Side-chain changes in a minibinder against pseudoazurin

The starting design was a helical minibinder of 63 residues that laid its second and third helices across surface loops of the bacterial protein pseudoazurin. Nothing here was measured; all structures and outcomes are computed predictions.

Target sequence: MKKYLTKTLFLVVCAFSVVSHAAEHTVKMLNSGKNGSMVFEPAVLKVSVGDTVKFEATDGGHNSASIPGLIPAGAKAWQGNLNQDIAVKFDKEGVYVYQCTPHVVLAMVGVVVVGDATNLEEIKQSSAQLQKSFVMNQDRLGTYLATLK

Starting binder sequence: QNFEEKKKLLEEKFPDFSDTVKIVMRLAKELLEEGSSKEEAEEKAEKVLDKMLEQYEKMKKKQ

Here is the predicted structure of the unmutated complex.
């Protein structure tokens, strides 16, 4: 009786996995930060599937918008308004490149990696044309993507 | 001259972005310090202002 009850309790305890709650992360939209002028901070953010990222309008004149063709296939796009916070839930695994729409010419871009970077090679190849459109900070996005494996 | 007119237009149409114009001017100064000619730095700064005006007009049309 005691041996049987002890074994049963051990199996129940081992079956209790830690239930993780979805996390909320903050990305600031800044005129100046760690990586220079016109930046998202953190510029490269790794999150889990189901997490939310709040893009915070810390400085004026910015938005956050996904870049067509630079998010995982089937992922939900987003487009925030200028001077407004936007919270985006990430349910699709992969690498997302996004922008401040009026400041993309200054390479005001950021990267969110959800789970594994399953589409990284496609993103590196597809972002080459976007990088050519930058008038300043042309190496910035390439540097961000190079931090990923 | 032309840069100042575009700067003023951007500030008048989109007052939220006056700090952006200051940052573009700072970036132009950095280009001079790195060895760009005055003409090159002014051309890049003006091109940035043109592209920003274009993007702001597109954003207003989608509203």
């Amino acid at each position: 009786m005691k041996k049987y009850l002890t074994k049963t309790l051990f199996l129940v305890v081992c079956a209790f996995s830690v239930v993780s709650h979805a996390a909320e992360h903050t990305v600031k939209m800044l005129n100046s930060g760690k990586n220079g002028s016109m930046v998202f901070e953190p510029a490269v953010l790794k999150v889990s599937v189901g997490d939310t990222v709040k893009f915070e309008a810390t400085d004026g004149g910015h938005n956050s918008a996904s870049i067509p063709g630079l998010i995982p296939a089937g992922a939900k796009a987003w487009q925030g308004n200028l001077n407004q916070d936007i919270a985006v839930k990430f349910d699709k695994e992969g690498v997302y490149v996004y922008q401040c729409t009026p400041h993309v010419v200054l390479a005001m871009v950021g990267v969110v990696v959800v789970g594994d970077a399953t589409n990284l090679e496609e993103i590196k190849q597809s972002s080459a044309q976007l990088q050519k459109s930058f008038v300043m900070n042309q190496d910035r996005l390439g540097t961000y993507l190079a931090t990923l494996k | 001259q032309n840069f100042e007119e575009k700067k003023k237009l951007l500030e008048e149409k989109f007052p939220d972005f006056s700090d952006t114009v200051k940052i573009v001017m700072r970036l132009a100064k950095e280009l001079l310090e790195e060895g760009s000619s005055k003409e090159e730095a002014e051309e890049k700064a003006e091109k940035v202002l043109d592209k920003m005006l274009e993007q702001y007009e597109k954003m207003k049309k989608k509203q």

From the binder's second helix, Phe17, Thr20, Ile23 and Leu27 covered a strip of the target running from Gly61 and Leu82, past Met38, to Met136. The third helix stretched from target Val135, beside binder Val48, to target Leu82, beside binder Met59. In the middle, target His103 formed hydrogen bonds with binder Thr20 and Tyr56. Each variant was built on the best design so far, the template, and compared with it.

The first variant, T20N/M52Y, changed two neighbors of target His103: Thr20, which also touched target Met38, and Met52. Following these changes, the predicted complex was far less stable. No reliable placement of the binder emerged. The larger side chains may have crowded the histidine, though neither could be blamed separately.

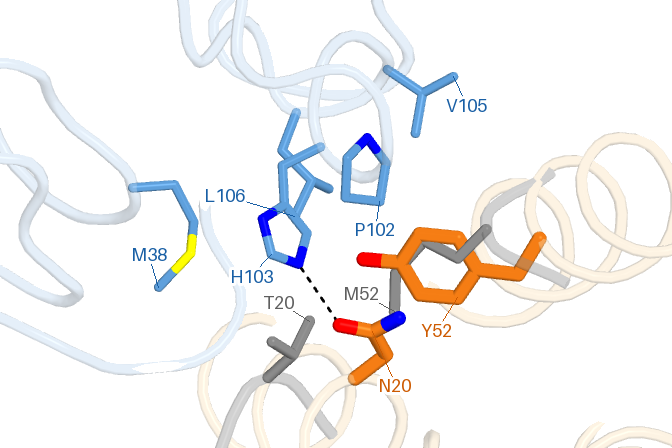
T20N/M52Y near target Met38, Pro102 and His103, with old side chains gray, new ones orange and target residues blue. The close-ups each come from a single predicted structure, whose polar contacts are dashed; some don't hold up in repeat predictions, and the text doesn't count them.

L31V shortened a second-helix leucine that only grazed target Met136. As modeled, it appeared to leave binding about the same, and the template was kept. Val31 had no lasting contact, and some packing shifted from target Val135 toward Pro102, His103 and Asn31. The position was probably too peripheral to matter much.

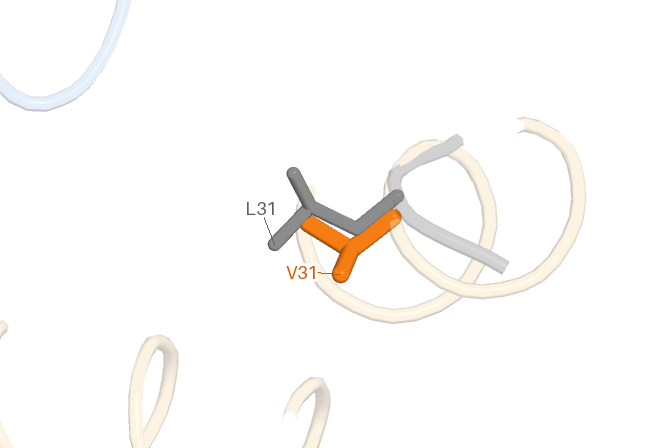
L31V, with the old binder laid onto the new pose and no target residue near enough to draw.

Q55N removed a methylene from a third-helix glutamine resting on target Pro102. With this change, the complex was expected to be about as stable as before, and it was not adopted. Asn55 lay against target Thr101 and hydrogen-bonded to its backbone, a gain perhaps offset by packing lost at target Gly61 and Val135.

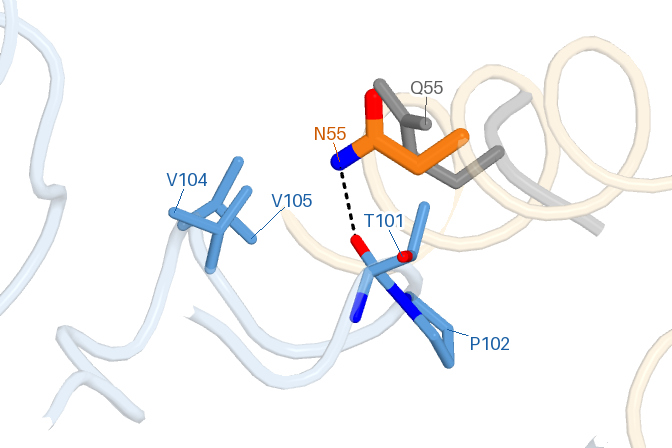
Q55N beside target Thr101, Pro102 and Val105.

D16Y/V48I enlarged Asp16, which skimmed target Gly60, Gly61 and Asn83, and Val48, which sat on target Leu106 and Val135. According to the prediction, the binder was no better or worse at holding the target, so the template stood. Tyr16 pressed more closely on the same neighbors and Ile48 kept both partners, but second-helix contacts with target Leu82 and Met38 were reduced, suggesting an even trade.

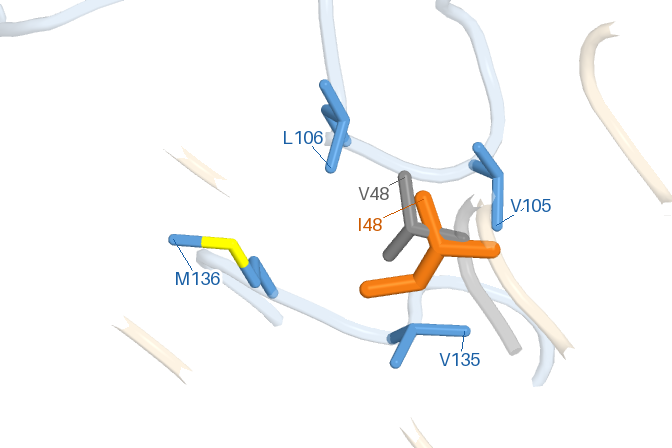
V48I among target Val105, Leu106, Val135 and Met136.

L27V/M52Q altered the leucine on target Met136 and the methionine on target His103. The predicted outlook for binding was strongly negative, and the pair was dropped. The binder could not be positioned with confidence. A polar amide may be costly in the largely hydrophobic surroundings of position 52, although the shorter Val27 could have contributed.

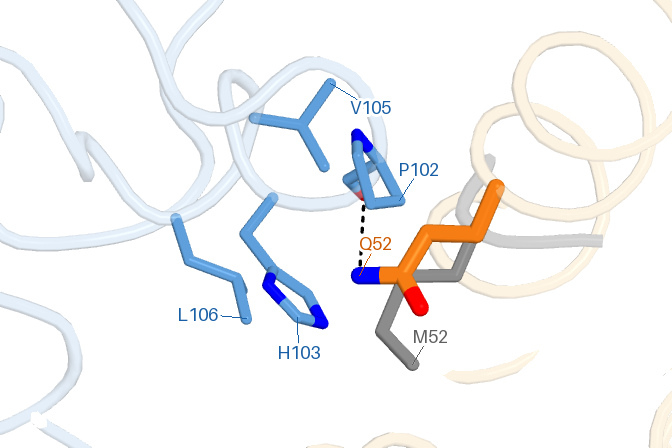
M52Q with target Pro102, His103, Val105 and Leu106.

V48Y put an aromatic ring in place of the valine against target Leu106 and Val135. Computed binding was diminished, and valine stayed. Tyr48 held only Val135, and the binder shifted, pulling its Phe17 off target Gly61 and Leu82 and its Thr20 off target Met38. Since isoleucine had been tolerated, the site seemed to have room for an extra carbon but not a ring.

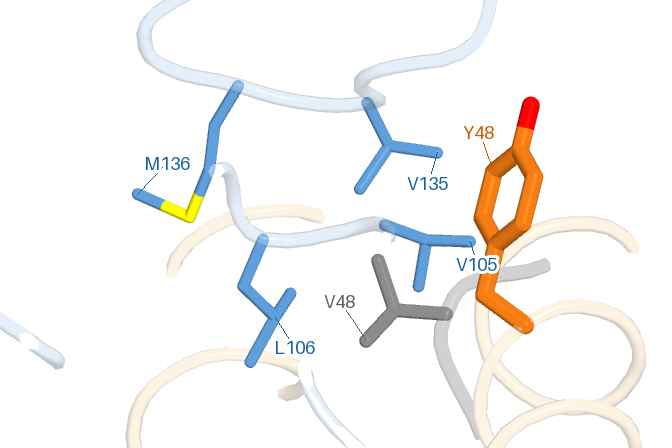
V48Y next to target Leu106, Val135 and Met136.

D16R/I23L replaced the aspartate loosely adjoining target Gly60, Gly61 and Asn83, and the isoleucine on target Asn31 and Met38. After these changes the modeled complex was less stable, and neither was kept. Arg16 met Gly60 and hydrogen-bonded to Asn83, while Leu23 lay on target Ser37 and Met38. However, binder Thr20 lost Met38 and binder Val48 lost target Leu106. The altered branching at position 23 may have loosened this packing, but the arginine's part could not be separated.

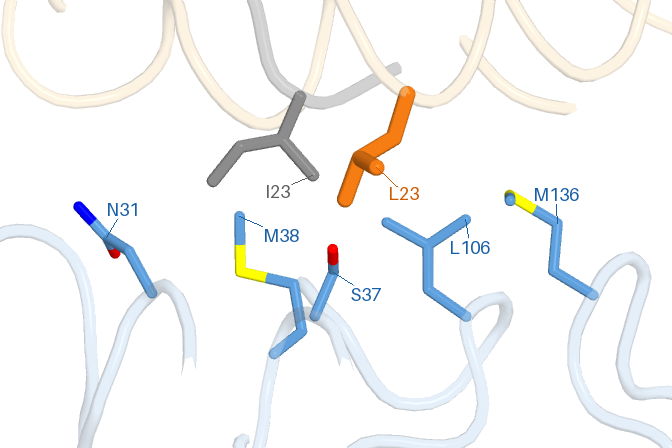
I23L among target Asn31, Ser37, Met38 and Leu106.

I23Q/M59K changed that same isoleucine along with Met59, which lay across target Leu82, Thr101 and Pro102. The prediction made the binder far worse at holding the target, leaving the template in place. There was no trustworthy pose to inspect. Putting polar groups at a hydrophobic contact on each helix plausibly undermined both at once.

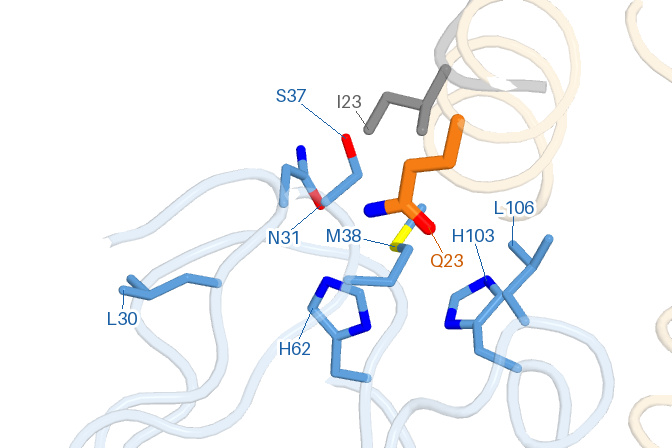
I23Q laid onto the earlier design's pose, near target Asn31, Met38, His103 and Leu106.

L27M offered a more flexible side chain where leucine met target Met136. In the model, binding appeared essentially unaffected, and leucine was retained. Met27 kept that contact, as one might expect of a similarly sized hydrophobe. Elsewhere, binder Phe17 reached target Pro102, while binder Tyr56 lost its hydrogen bond to target His103.

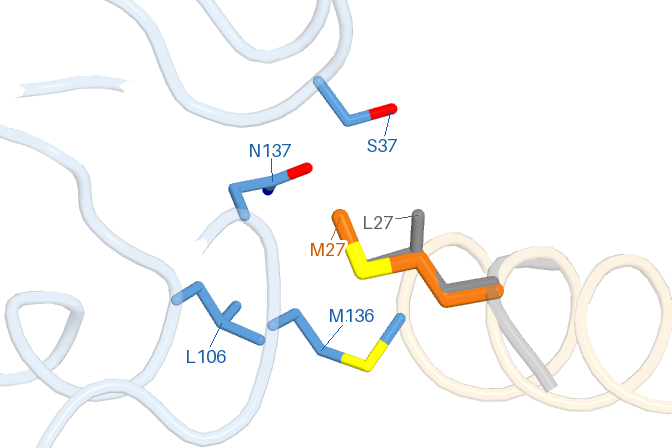
L27M near target Ser37, Leu106 and Met136.

T20S/K62L took the methyl group from Thr20, which contacted target Met38 and His103, and replaced a third-helix lysine with no persistent target contact. With both changes, the complex was predicted to be far more stable, and this became the template. Ser20 kept the hydrogen bond to His103 without the threonine's packing, and Leu62 stayed clear of the target. Binder Asp16 settled on target Gly60 and Gly61, and binder Asp19 on target Asn31, while binder Phe17 lost its partners. The smaller serine may have let the helix reseat, and leucine may have favored the helical conformation, but no variant separated the two.

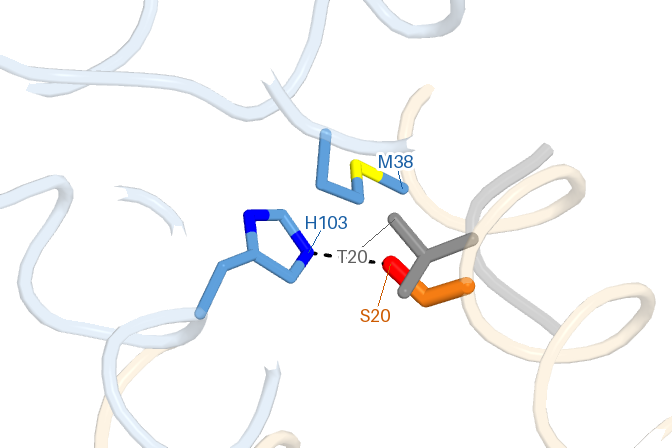
T20S beside target Met38 and His103.

On this template, F17L replaced a ring that no longer touched the target consistently. The computed outlook was unfavorable, so phenylalanine stayed. Leu17 just brushed target His103, and binder Met52 lost its packing on target Pro102 and Val105. The ring may therefore have supported the interface indirectly, by bracing the helices.

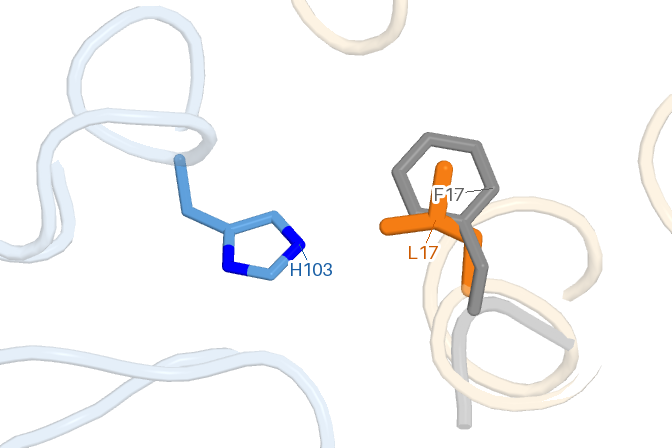
F17L with target His103.

D19N/M59D changed Asp19, hydrogen-bonded to target Asn31, and Met59, now on target Asn63, Leu82 and Thr101. Predicted binding was roughly preserved, and the template did not change. Asn19 still touched Asn31 without the hydrogen bond, while Asp59 kept Leu82 and hydrogen-bonded to Thr101. Position 59 could evidently accept a charge, perhaps because this one found a polar partner.

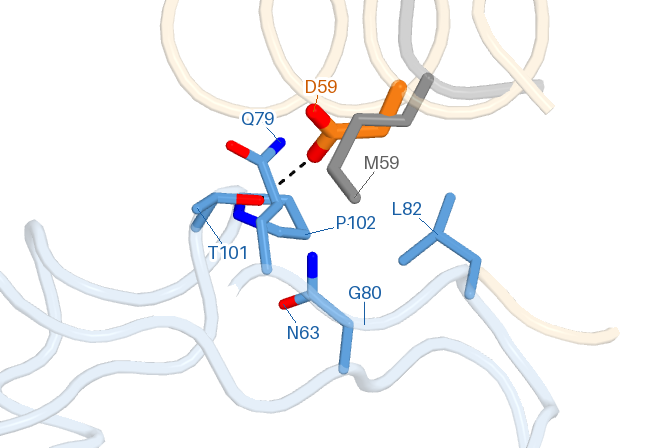
M59D among target Asn63, Leu82, Thr101 and Pro102.

D19S/S20A replaced adjacent residues that hydrogen-bonded to target Asn31 and His103, respectively. The resulting complex was computed to be less stable and was set aside. Each new side chain still touched its partner, but both hydrogen bonds were gone. Because the Asn31 bond had seemed dispensable in the previous variant, the missing hydroxyl at position 20 was the likelier cause.

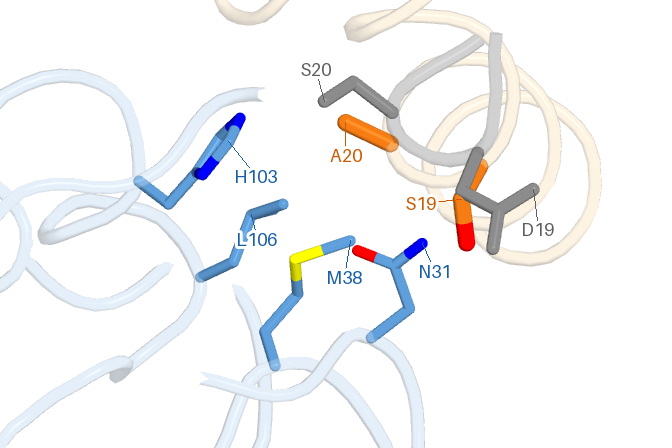
D19S/S20A near target Asn31, Met38 and His103.

F17V/S20M shrank the phenylalanine that lacked a regular target partner and enlarged the serine bonded to target His103. In the model this appeared to impair binding severely, and the template was retained. No dependable pose was found. Methionine could not replace the hydroxyl and probably crowded the site, while valine may have removed the ring's support.

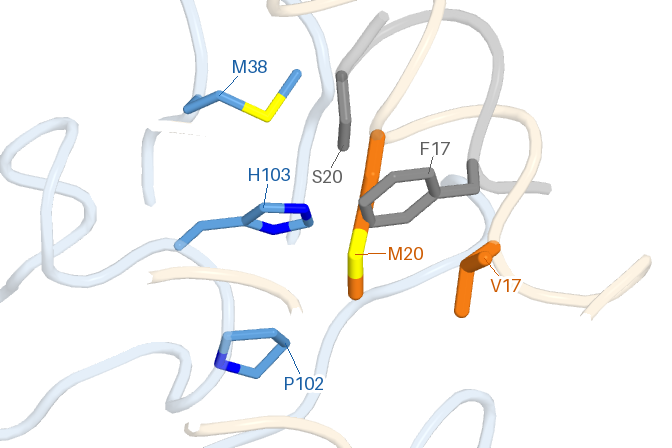
F17V/S20M with target Met38, Pro102 and His103.

L27T/Y56G changed Leu27, by now only lightly touching target Met136, and removed the tyrosine side chain lying on target Leu82. Given these changes, the complex was expected to remain about as stable, and they were not carried forward. Thr27 had no sustained contact and Gly56 scarcely reached the target, but binder Phe17 engaged target Gly61, Pro102 and His103, which may have compensated.

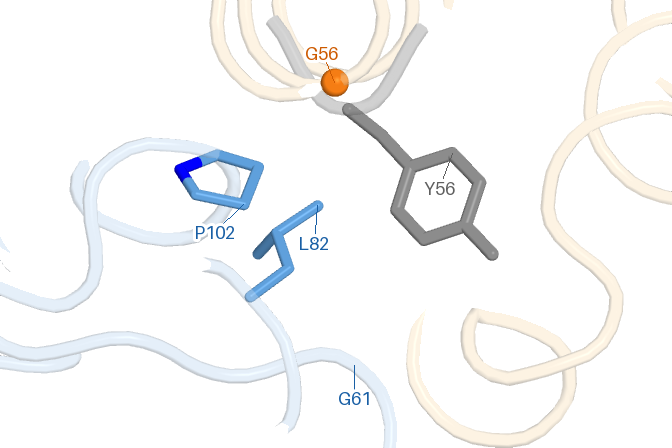
Y56G near target Gly61, Leu82 and Pro102.

D19P placed a proline early in the second helix, where aspartate had both packed against and hydrogen-bonded to target Asn31. According to the prediction, the binder became better at holding the target, and this variant became the template. Pro19 kept the packing and gave up the hydrogen bond, so the contacts did not explain the gain. Proline often suits the first turn of a helix and may have steadied the backbone next to Ser20.

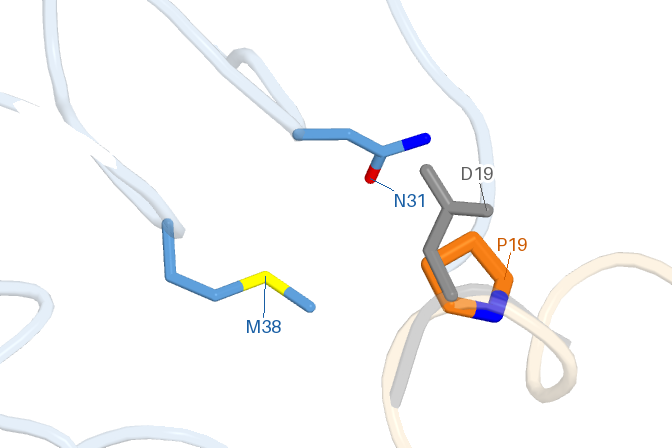
D19P beside target Asn31 and Met38.

The best design overall thus carried D19P/T20S/K62L and was predicted to bind far better than the start, with a confidently modeled interface.

Final binder sequence: QNFEEKKKLLEEKFPDFSPSVKIVMRLAKELLEEGSSKEEAEEKAEKVLDKMLEQYEKMKKLQ

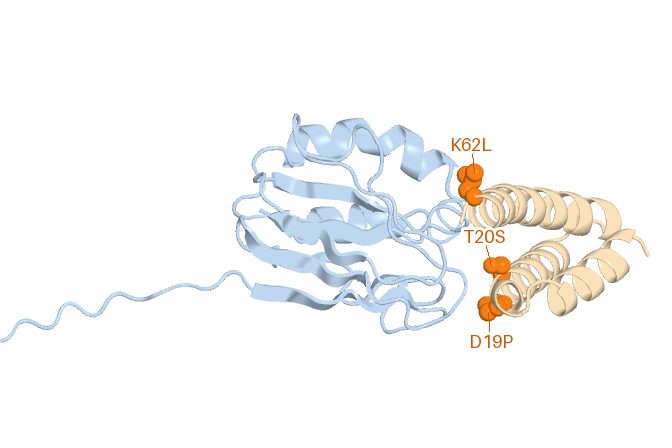
The whole final complex, with the target pale blue, the binder pale orange and the side chains changed by D19P/T20S/K62L as orange spheres.

Taken together, the predictions favored a small hydrogen-bonding side chain at binder position 20, facing target His103. Serine was in the best designs, though it arrived with Leu62 and position 20 was never changed alone. Around it they favored Pro19 against target Asn31, and phenylalanine at 17 even without direct contact. Hydrophobic side chains carried much of the rest: binder Ile23 on target Met38, Leu106 and Met136, binder Met52 on target Pro102, Val105 and Leu106, and a compact valine or isoleucine at 48 on target Val135. At the rim, binder Asp16 met target Gly60, Gly61 and Asn83, while binder Tyr56, Met59, Lys60 and Gln63 gathered around target Leu82.

Binder positions 27, 31, 55, 56 and 59 each tolerated at least one substitution. The predictions argued most directly against tyrosine at 48 and leucine at 17. From paired changes, they also cautioned against enlarging position 20 or removing its hydroxyl, against leucine or glutamine at 23, and against tyrosine or glutamine at 52.